The target is an Lrp/AsnC family transcriptional regulator from Chloroflexota.

Target sequence: MINAYLLIDAEPARLQDLVEELADMKLDHTVVKSVHAVAGQFNLIAYVEAPSVPELGECVTQGIAEAVGIRRIETNIVIW

Starting nanobody, numbered sequentially rather than by an antibody scheme: QVQLVETGGGLVQAGGSLRLSCAASGNTFSISEMGWYRQAPGKQRELVAAINSKGRTAYADSVQGRFTISRDNAKNAVYLQMNSLTPEDTAVYFCNAAELVITPYVDAPDYWGQGTQVTVSS

Predicted complex (target, then binder):
Amino acid sequence: MINAYLLIDAEPARLQDLVEELADMKLDHTVVKSVHAVAGQFNLIAYVEAPSVPELGECVTQGIAEAVGIRRIETNIVIW
Amino acid sequence: QVQLVETGGGLVQAGGSLRLSCAASGNTFSISEMGWYRQAPGKQRELVAAINSKGRTAYADSVQGRFTISRDNAKNAVYLQMNSLTPEDTAVYFCNAAELVITPYVDAPDYWGQGTQVTVSS
């Protein structure tokens, strides 16, 4: 299993809804473990778990990126 | 570069309807989301409605049920149907287009129209 932090810049008006939408997201083999709105250069952080790098990429491109208001996603894979 | 041109603003009495249109031209292939924002005098700009390339929508609470956003991908156009208008809806309405950045290699700018005035009289 691979864990990653998704650092997200999103439309501020959508943050409350996005926290709920991303936390409830259902994708095969990928789990969104937590989502928080944060202060900083990014305004959302999601912690996700996937079986492989390709499946993590699918979560990002076919899941997270399809929510309304998402502008930027930077993926940080946990290495230890 | 992307250019956005809004049309359809004007003066309407409370309870009336207007339909705003926004056409995008230029290098539009990277646009992932379009939407409408509004700004009333002395207030901050606020999101009204957005629609992405897959047709998913989001609305501000204050317009939910009264406004409908739609998109014509073939024409690179977005529309805002505004029903049951009240004086609180009076503002300049701006069309917005945004790209999505999934990799850190490219900055993705937002594009804005010049705005169209909507005035709702009581």
């Amino acid at each position: 299993m691979i864990n990653a932090y998704l650092l997200i810049d999103a439309e501020p008006a959508r943050l409350q809804d996005l926290v709920e939408e991303l936390a409830d997201m259902k994708l095969d083999h990928t789990v969104v473990k937590s989502v928080h709105a944060v202060a900083g250069q990014f305004n959302l952080i999601a912690y996700v778990e996937a079986p492989s790098v390709p499946e993590l990429g699918e979560c990002v491109t076919q899941g997270i990126a399809e929510a309304v208001g998402i502008r930027r996603i930077e993926t940080n894979i946990v290495i230890w | 570069q992307v250019q956005l041109v809004e049309t359809g603003g004007g003066l309407v009495q409370a309870g009336g309807s207007l339909r705003l249109s926004c056409a995008a031209s230029g290098n539009t292939f990277s646009i992932s989301e379009m939407g409408w924002y509004r700004q009333a005098p002395g207030k901050q700009r606020e999101l009204v409605a957005a629609i992405n390339s897959k047709g998913r929508t989001a609305y501000a609470d204050s317009v939910q049920g009264r406004f409908t956003i739609s998109r014509d991908n073939a024409k690179n156009a977005v529309y805002l149907q505004m029903n049951s208008l009240t004086p609180e809806d009076t503002a300049v309405y701006f069309c917005n287009a945004a790209e999505l950045v999934i990799t850190p290699y490219v900055d993705a700018p937002d594009y804005w129209g010049q705005g169209t005035q909507v005035t709702v009289s009581s």

All structures and binding effects here are a model's predictions, not measurements.

## Arg56→Lys

Arg56, in the binder's CDR2, forms a salt bridge with target Glu66. Modelled with the target, the Arg56→Lys mutant seems no different as a binder, so the starting design remains the current lead. Lysine only grazes target Glu66 and Val68, which suggests the bridge is dispensable.

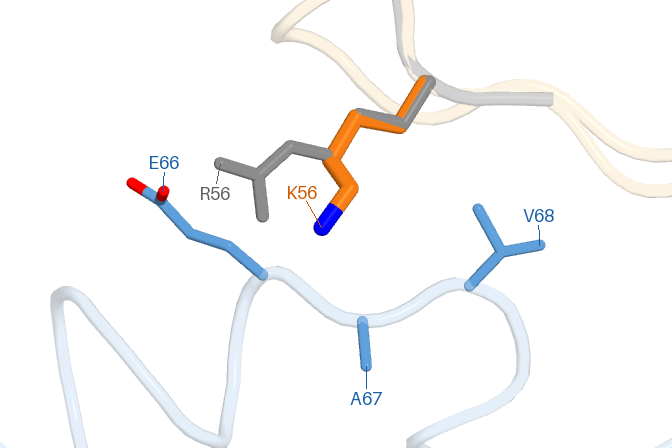
Arg56→Lys beside target Glu66, Ala67 and Val68, with the old side chain gray, the new one orange and the target blue. Only one of the repeated predictions is pictured each time, with dashes for its possible hydrogen bonds; the text goes by what most predictions agree on, which may be fewer bonds.

## Asn52→His, Ala58→Thr and Ile102→Val

In CDR2, Asn52 hydrogen-bonds to the backbone of target Glu66, and Ala58 rests against target Arg14 and Val68. CDR3's Ile102 meets target Val60. Together, the mutations push predicted binding sharply downward. The mutant cannot be placed reliably on the target, so contacts offer no explanation.

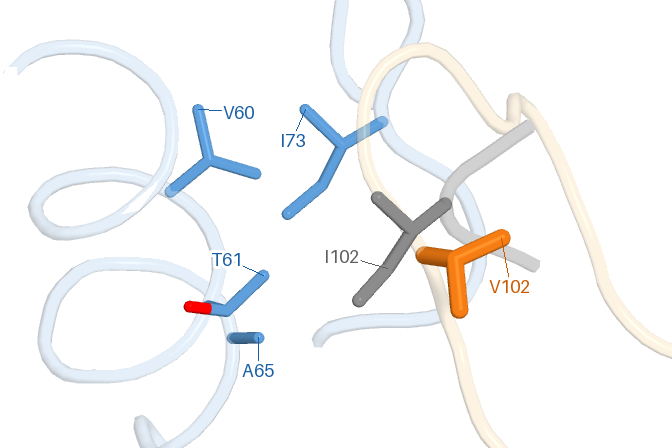
Ile102→Val, laid onto the earlier design's pose, near target Val60, Thr61, Ala65 and Ile73.

## Asn96→Glu

Asn96, at the base of CDR3, only brushes target Arg71. For Asn96→Glu, predicted binding is steady, and the current lead stays. Glu96 and binder Asp110 both gain salt bridges to that arginine, and binder Tyr37 hydrogen-bonds to it. Arg71 already pairs with binder Glu33, so further partners may add little.

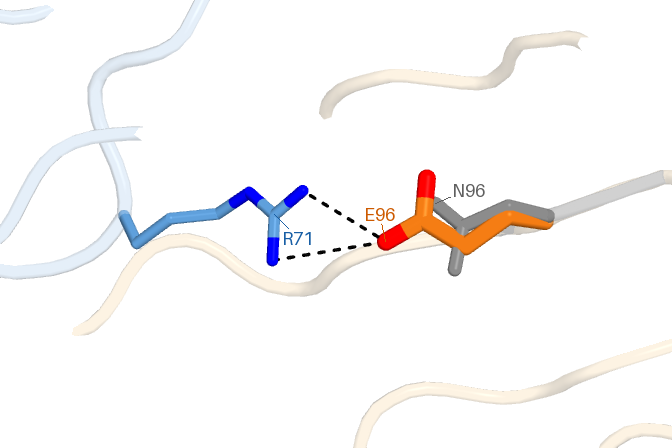
Asn96→Glu beside target Arg71.

## Asn52→Gly, Arg56→Tyr and Ala98→Met

Asn52 and Arg56 hold the backbone and side chain of target Glu66 respectively, while CDR3's Ala98 lies against target Arg71. This mutant is expected to bind less strongly than the current lead. Its position on the target is uncertain, and no single mutation can be blamed.

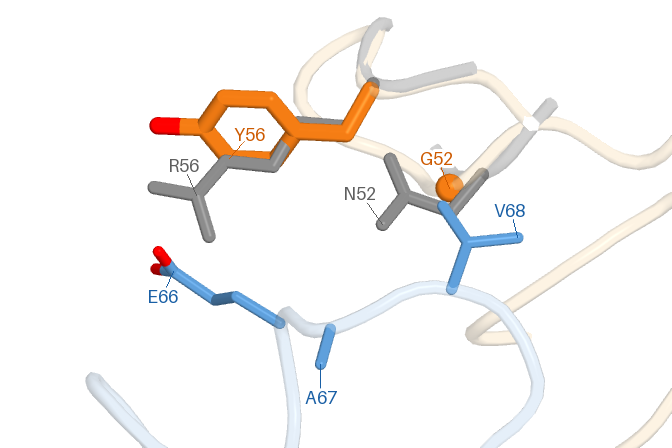
Arg56→Tyr and Asn52→Gly near target Glu66, Ala67 and Val68.

## Thr57→Ser

Thr57, in CDR2, skims target Val68. The modelled Thr57→Ser mutant appears to bind about as well as the current lead and is not kept. Serine makes the same faint contact. Binder Lys54 and Arg56 both lose their salt bridges to target Glu66, again suggesting that these pairs matter little.

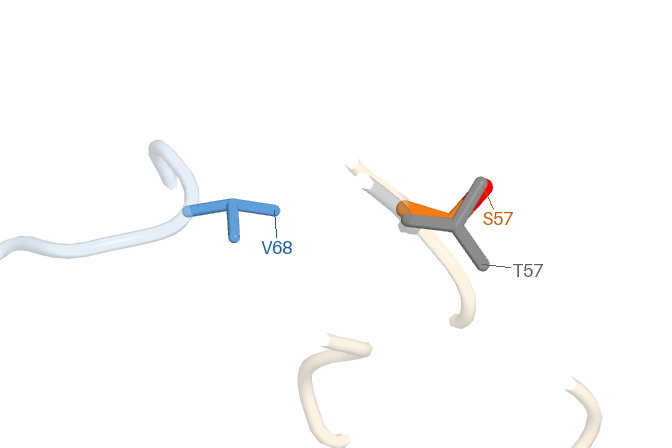
Thr57→Ser beside target Val68.

## Pro104→Gly

Pro104, in CDR3, has no lasting contact with the target. Pro104→Gly moves predicted binding upward, and the mutant becomes the current lead. Glycine only brushes target Arg72 and Ile73, but binder Ala108 now settles against target Arg71. Removing proline's rigid ring probably lets the loop fit the target strand better.

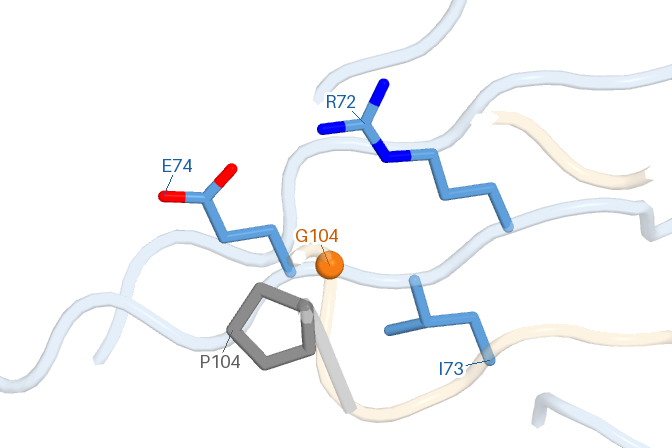
Pro104→Gly near target Arg72, Ile73 and Glu74.

## Thr103→Asp

CDR3's Thr103 makes slight contact with target Ile73. For Thr103→Asp, computed binding is much higher, making this the current lead. Asp103 forms a backbone-to-backbone hydrogen bond with Ile73, lies against target Thr75, and hydrogen-bonds to both its backbone and side chain. This extends the strand pairing that binder Val101 makes with target Arg71 and Ile73. A carboxylate is a good acceptor for amide and hydroxyl groups, so it likely anchors the end of that pairing.

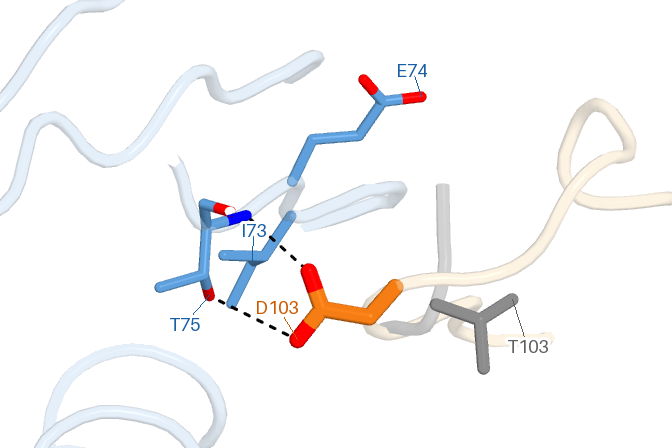
Thr103→Asp beside target Ile73, Glu74 and Thr75.

## Val106→Gly

Val106, further along CDR3, grazes target Arg72. The Val106→Gly mutant is predicted to bind more strongly and takes over as the current lead. Glycine touches Arg72 just as lightly, and binder Lys54 regains its bridge to target Glu66. These contacts explain little, though a freer backbone may help the loop turn.

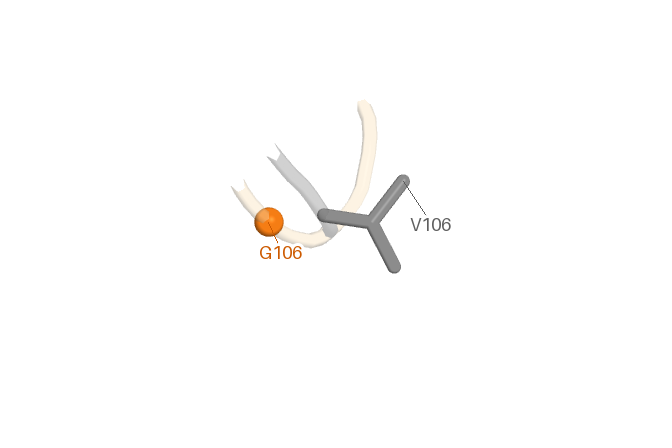
Val106→Gly, with no target residue close enough to be drawn.

## Glu33→Arg, Lys54→Arg and Glu99→Ile

CDR1's Glu33 rests on target Val68, hydrogen-bonds to the backbone of target Gly69 and forms a salt bridge with target Arg71. Lys54 pairs with target Glu66, and CDR3's Glu99 skims Arg71. In the model, this mutant looks like a far weaker binder.

Arg54 and Ile99 behave like their predecessors, but Arg33 loses the glutamate's contacts and puts positive charge beside Arg71. Despite some gains along CDR3, binder Asp107 also loses its salt bridge to target Arg72. Repulsion at position 33 is the likeliest cause, though it is not tested alone.

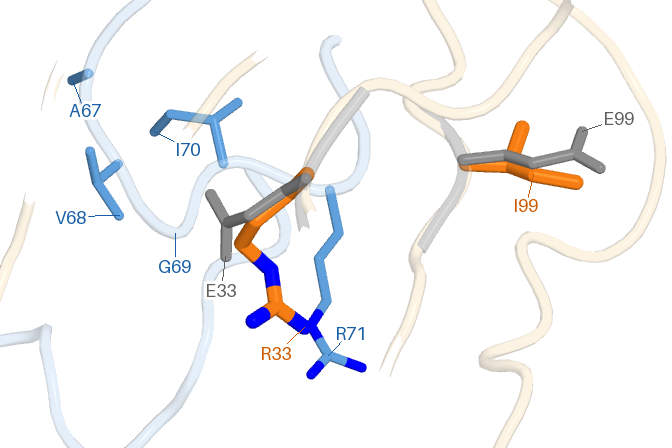
Glu33→Arg and Glu99→Ile near target Val68, Gly69 and Arg71.

## Ala98→Met

Ala98 sits against target Arg71. Ala98→Met lowers predicted binding, so alanine stays. Methionine reaches target Ile70 as well as Arg71, but binder Glu33 loses its salt bridge to that arginine. The added packing probably does not make up for the broken pair.

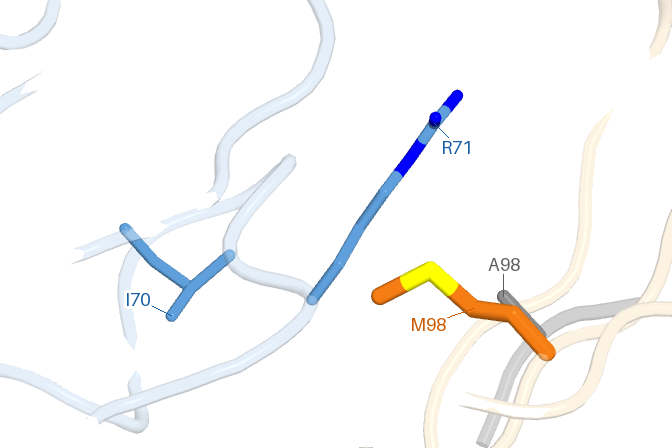
Ala98→Met beside target Ile70 and Arg71.

## Ala98→Leu

Here leucine replaces the same alanine against target Arg71. For Ala98→Leu, computed binding is lower than the current lead's. Leucine keeps the contact, and binder Leu100 and Val101 gain packing with target Arg72. However, the bridges from binder Glu33 to Arg71 and binder Asp107 to Arg72 both break. Losing the Glu33 bridge, as with methionine, is the plausible common cause.

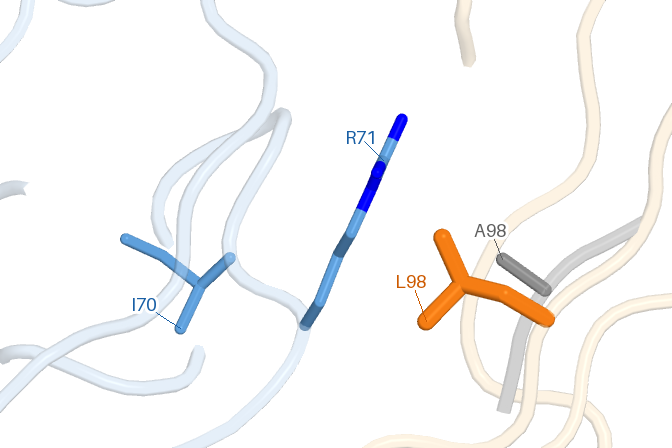
Ala98→Leu beside target Ile70 and Arg71.

## Glu33→Trp

Glu33 engages target Val68, Gly69 and Arg71. The Glu33→Trp mutant is expected to bind less strongly than the current lead. Tryptophan spreads across target Glu11, Gly69 and Arg71 and hydrogen-bonds to the backbone of target Ile70. It cannot form the salt bridge, however, and binder Ala98 and Asp107 lose their holds on Arg71 and Arg72 respectively. Charge pairing seems worth more here than broad contact.

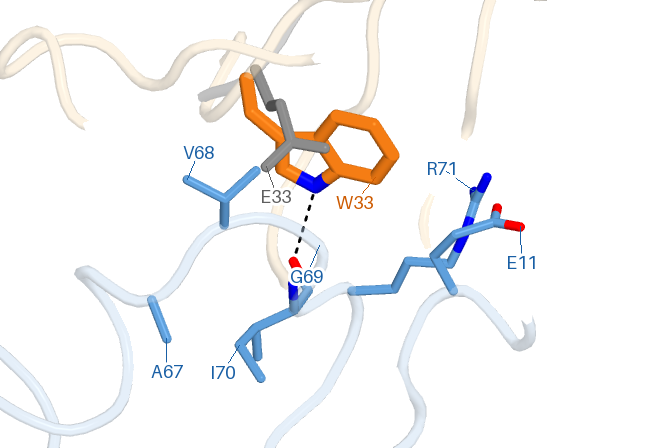
Glu33→Trp near target Glu11, Gly69, Ile70 and Arg71.

## Ser30→Arg, Ser32→Asn and Tyr105→Pro

Ser30 and Ser32 in CDR1 and Tyr105 in CDR3 all lack persistent target contacts. The modelled mutant is seemingly a stronger binder, and all three mutations pass into the current lead.

Only Asn32 reaches the target, brushing Ile70. Binder Gly106 gains a backbone hydrogen bond to target Arg72, while binder Lys54 loses its bridge and binder Leu100 leaves target Ala65. Proline may set the loop in a useful shape, but the contributions cannot be separated.

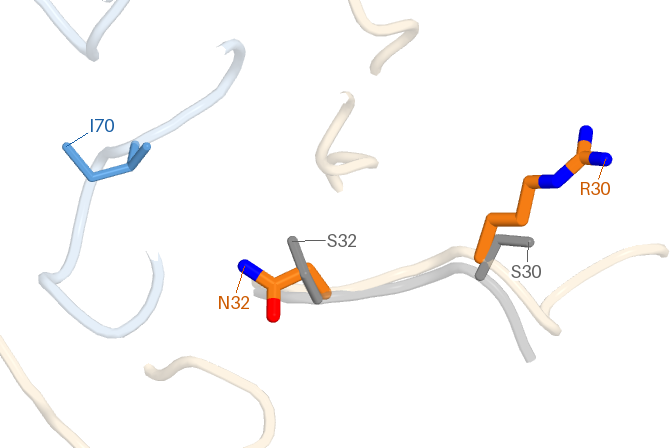
Ser32→Asn and Ser30→Arg, with target Ile70.

## Asp103→Thr

Asp103 pairs with the backbone of target Ile73 and hydrogen-bonds to target Thr75. Restoring threonine pushes predicted binding downward, so aspartate stays. Thr103 keeps the Ile73 bond, and binder Gly104 gains a backbone bond to target Arg72, but every contact from position 103 to Thr75 disappears. This points to Thr75 as the source of aspartate's advantage.

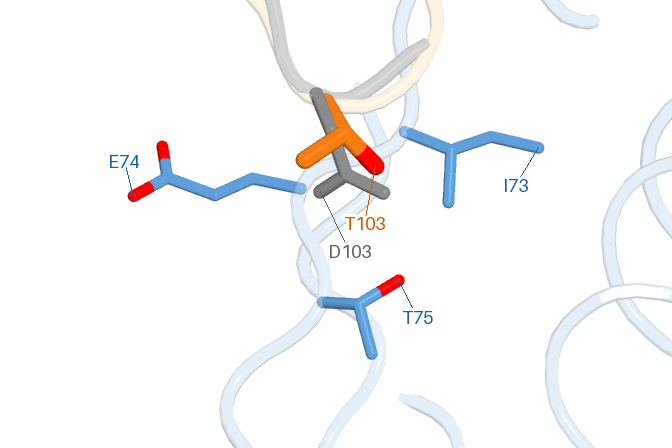
Asp103→Thr beside target Ile73, Glu74 and Thr75.

## Ala98→Trp

Ala98 still lies against target Arg71. For Ala98→Trp, predicted binding is about level, and the current lead is unchanged. Tryptophan rests on Arg71, binder Glu33 and Leu47 lose some packing, and binder Asp107 approaches the like-charged target Asp9. Unlike methionine and leucine, tested in an earlier lead, it spares Glu33's salt bridge. That bridge may therefore matter more than the size of residue 98.

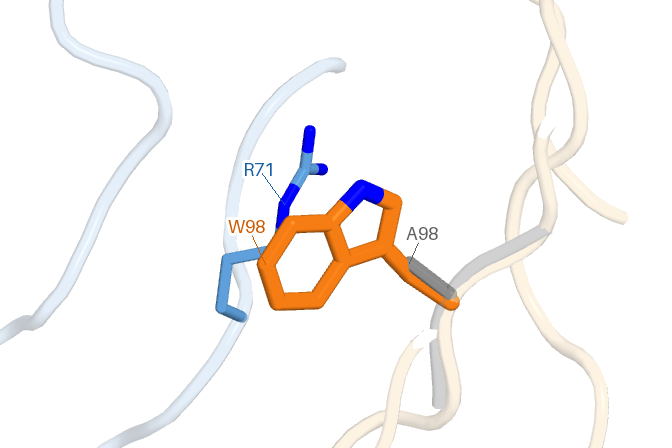
Ala98→Trp beside target Arg71.

## Arg56→Asn

Arg56 forms a salt bridge with target Glu66. The Arg56→Asn mutant is computed to bind about as strongly as the current lead, which keeps arginine. Asparagine instead hydrogen-bonds to the backbone of Glu66, so positive charge appears optional here.

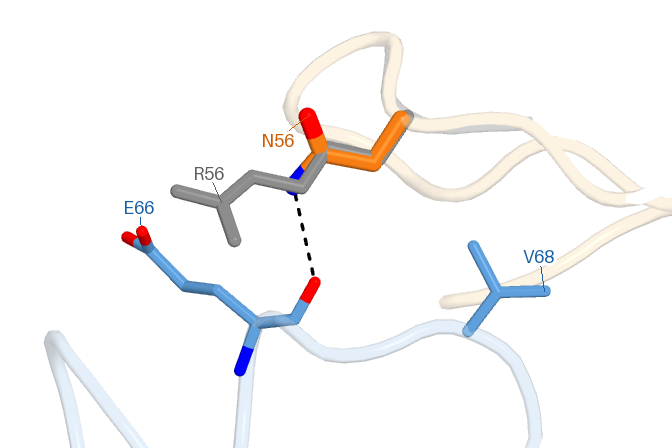
Arg56→Asn near target Glu66 and Val68.

## Asn32→Ala, Glu33→Ile and Gly106→Leu

Asn32 brushes target Ile70, Glu33 engages target Val68, Gly69 and Arg71, and Gly106's backbone bonds to target Arg72. In the modelled complex, this mutant appears to be a much weaker binder and is dropped.

Ala32 loses touch with the target, Ile33 merely leans on Arg71, and Leu106 grazes target Arg72 and Glu74. Binder Pro105 picks up a backbone bond to Arg72, but binder Asp107 and Ala108 lose their arginine contacts, and binder Asp103 nears the like-charged Glu74. The missing Glu33 bridge and a disturbed CDR3 could both contribute.

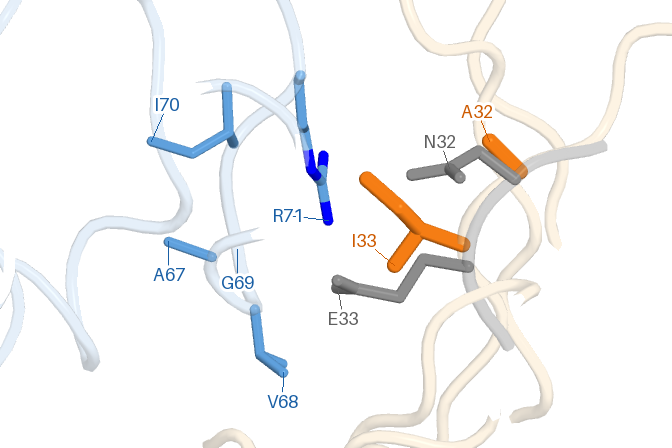
Glu33→Ile and Asn32→Ala near target Val68, Gly69, Ile70 and Arg71.

## What the predictions favor

The best design carries Ser30→Arg, Ser32→Asn, Thr103→Asp, Pro104→Gly, Tyr105→Pro and Val106→Gly. Its interface is confidently modelled, and it is predicted to bind far better than the starting nanobody.

Final sequence: QVQLVETGGGLVQAGGSLRLSCAASGNTFRINEMGWYRQAPGKQRELVAAINSKGRTAYADSVQGRFTISRDNAKNAVYLQMNSLTPEDTAVYFCNAAELVIDGPGDAPDYWGQGTQVTVSS

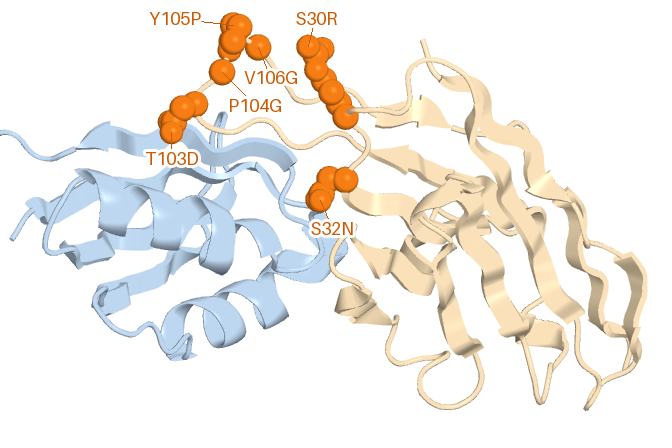
The final complex, with the target pale blue, the binder pale orange and the side chains that differ from the start as orange spheres.

The predictions favor a binder that pairs with the target strand from Arg71 to Thr75, through the backbones of binder Val101 and Asp103. They favor acidic side chains at binder positions 33, facing Arg71, and 103, facing Thr75, and the best design also pairs its Asp107 with Arg72. Glycines at binder positions 104 and 106 seem to help the loop fit.

Nonpolar binder residues supply the surrounding packing: Leu47 and Ala58 around target Arg14, Ala98 and Leu100 around Arg71, and Ile102 on Val60. Binder Tyr37 and Asn52 add hydrogen bonds to target Glu11 and Glu66. Apart from Ala98, none of these is tested alone.

Extra salt bridges to target Arg71 bring no predicted gain, and those to Glu66 appear optional. The main things to avoid are a positive or hydrophobic residue at binder position 33, side chains at 98 that break Glu33's salt bridge, and losing aspartate's hold on target Thr75.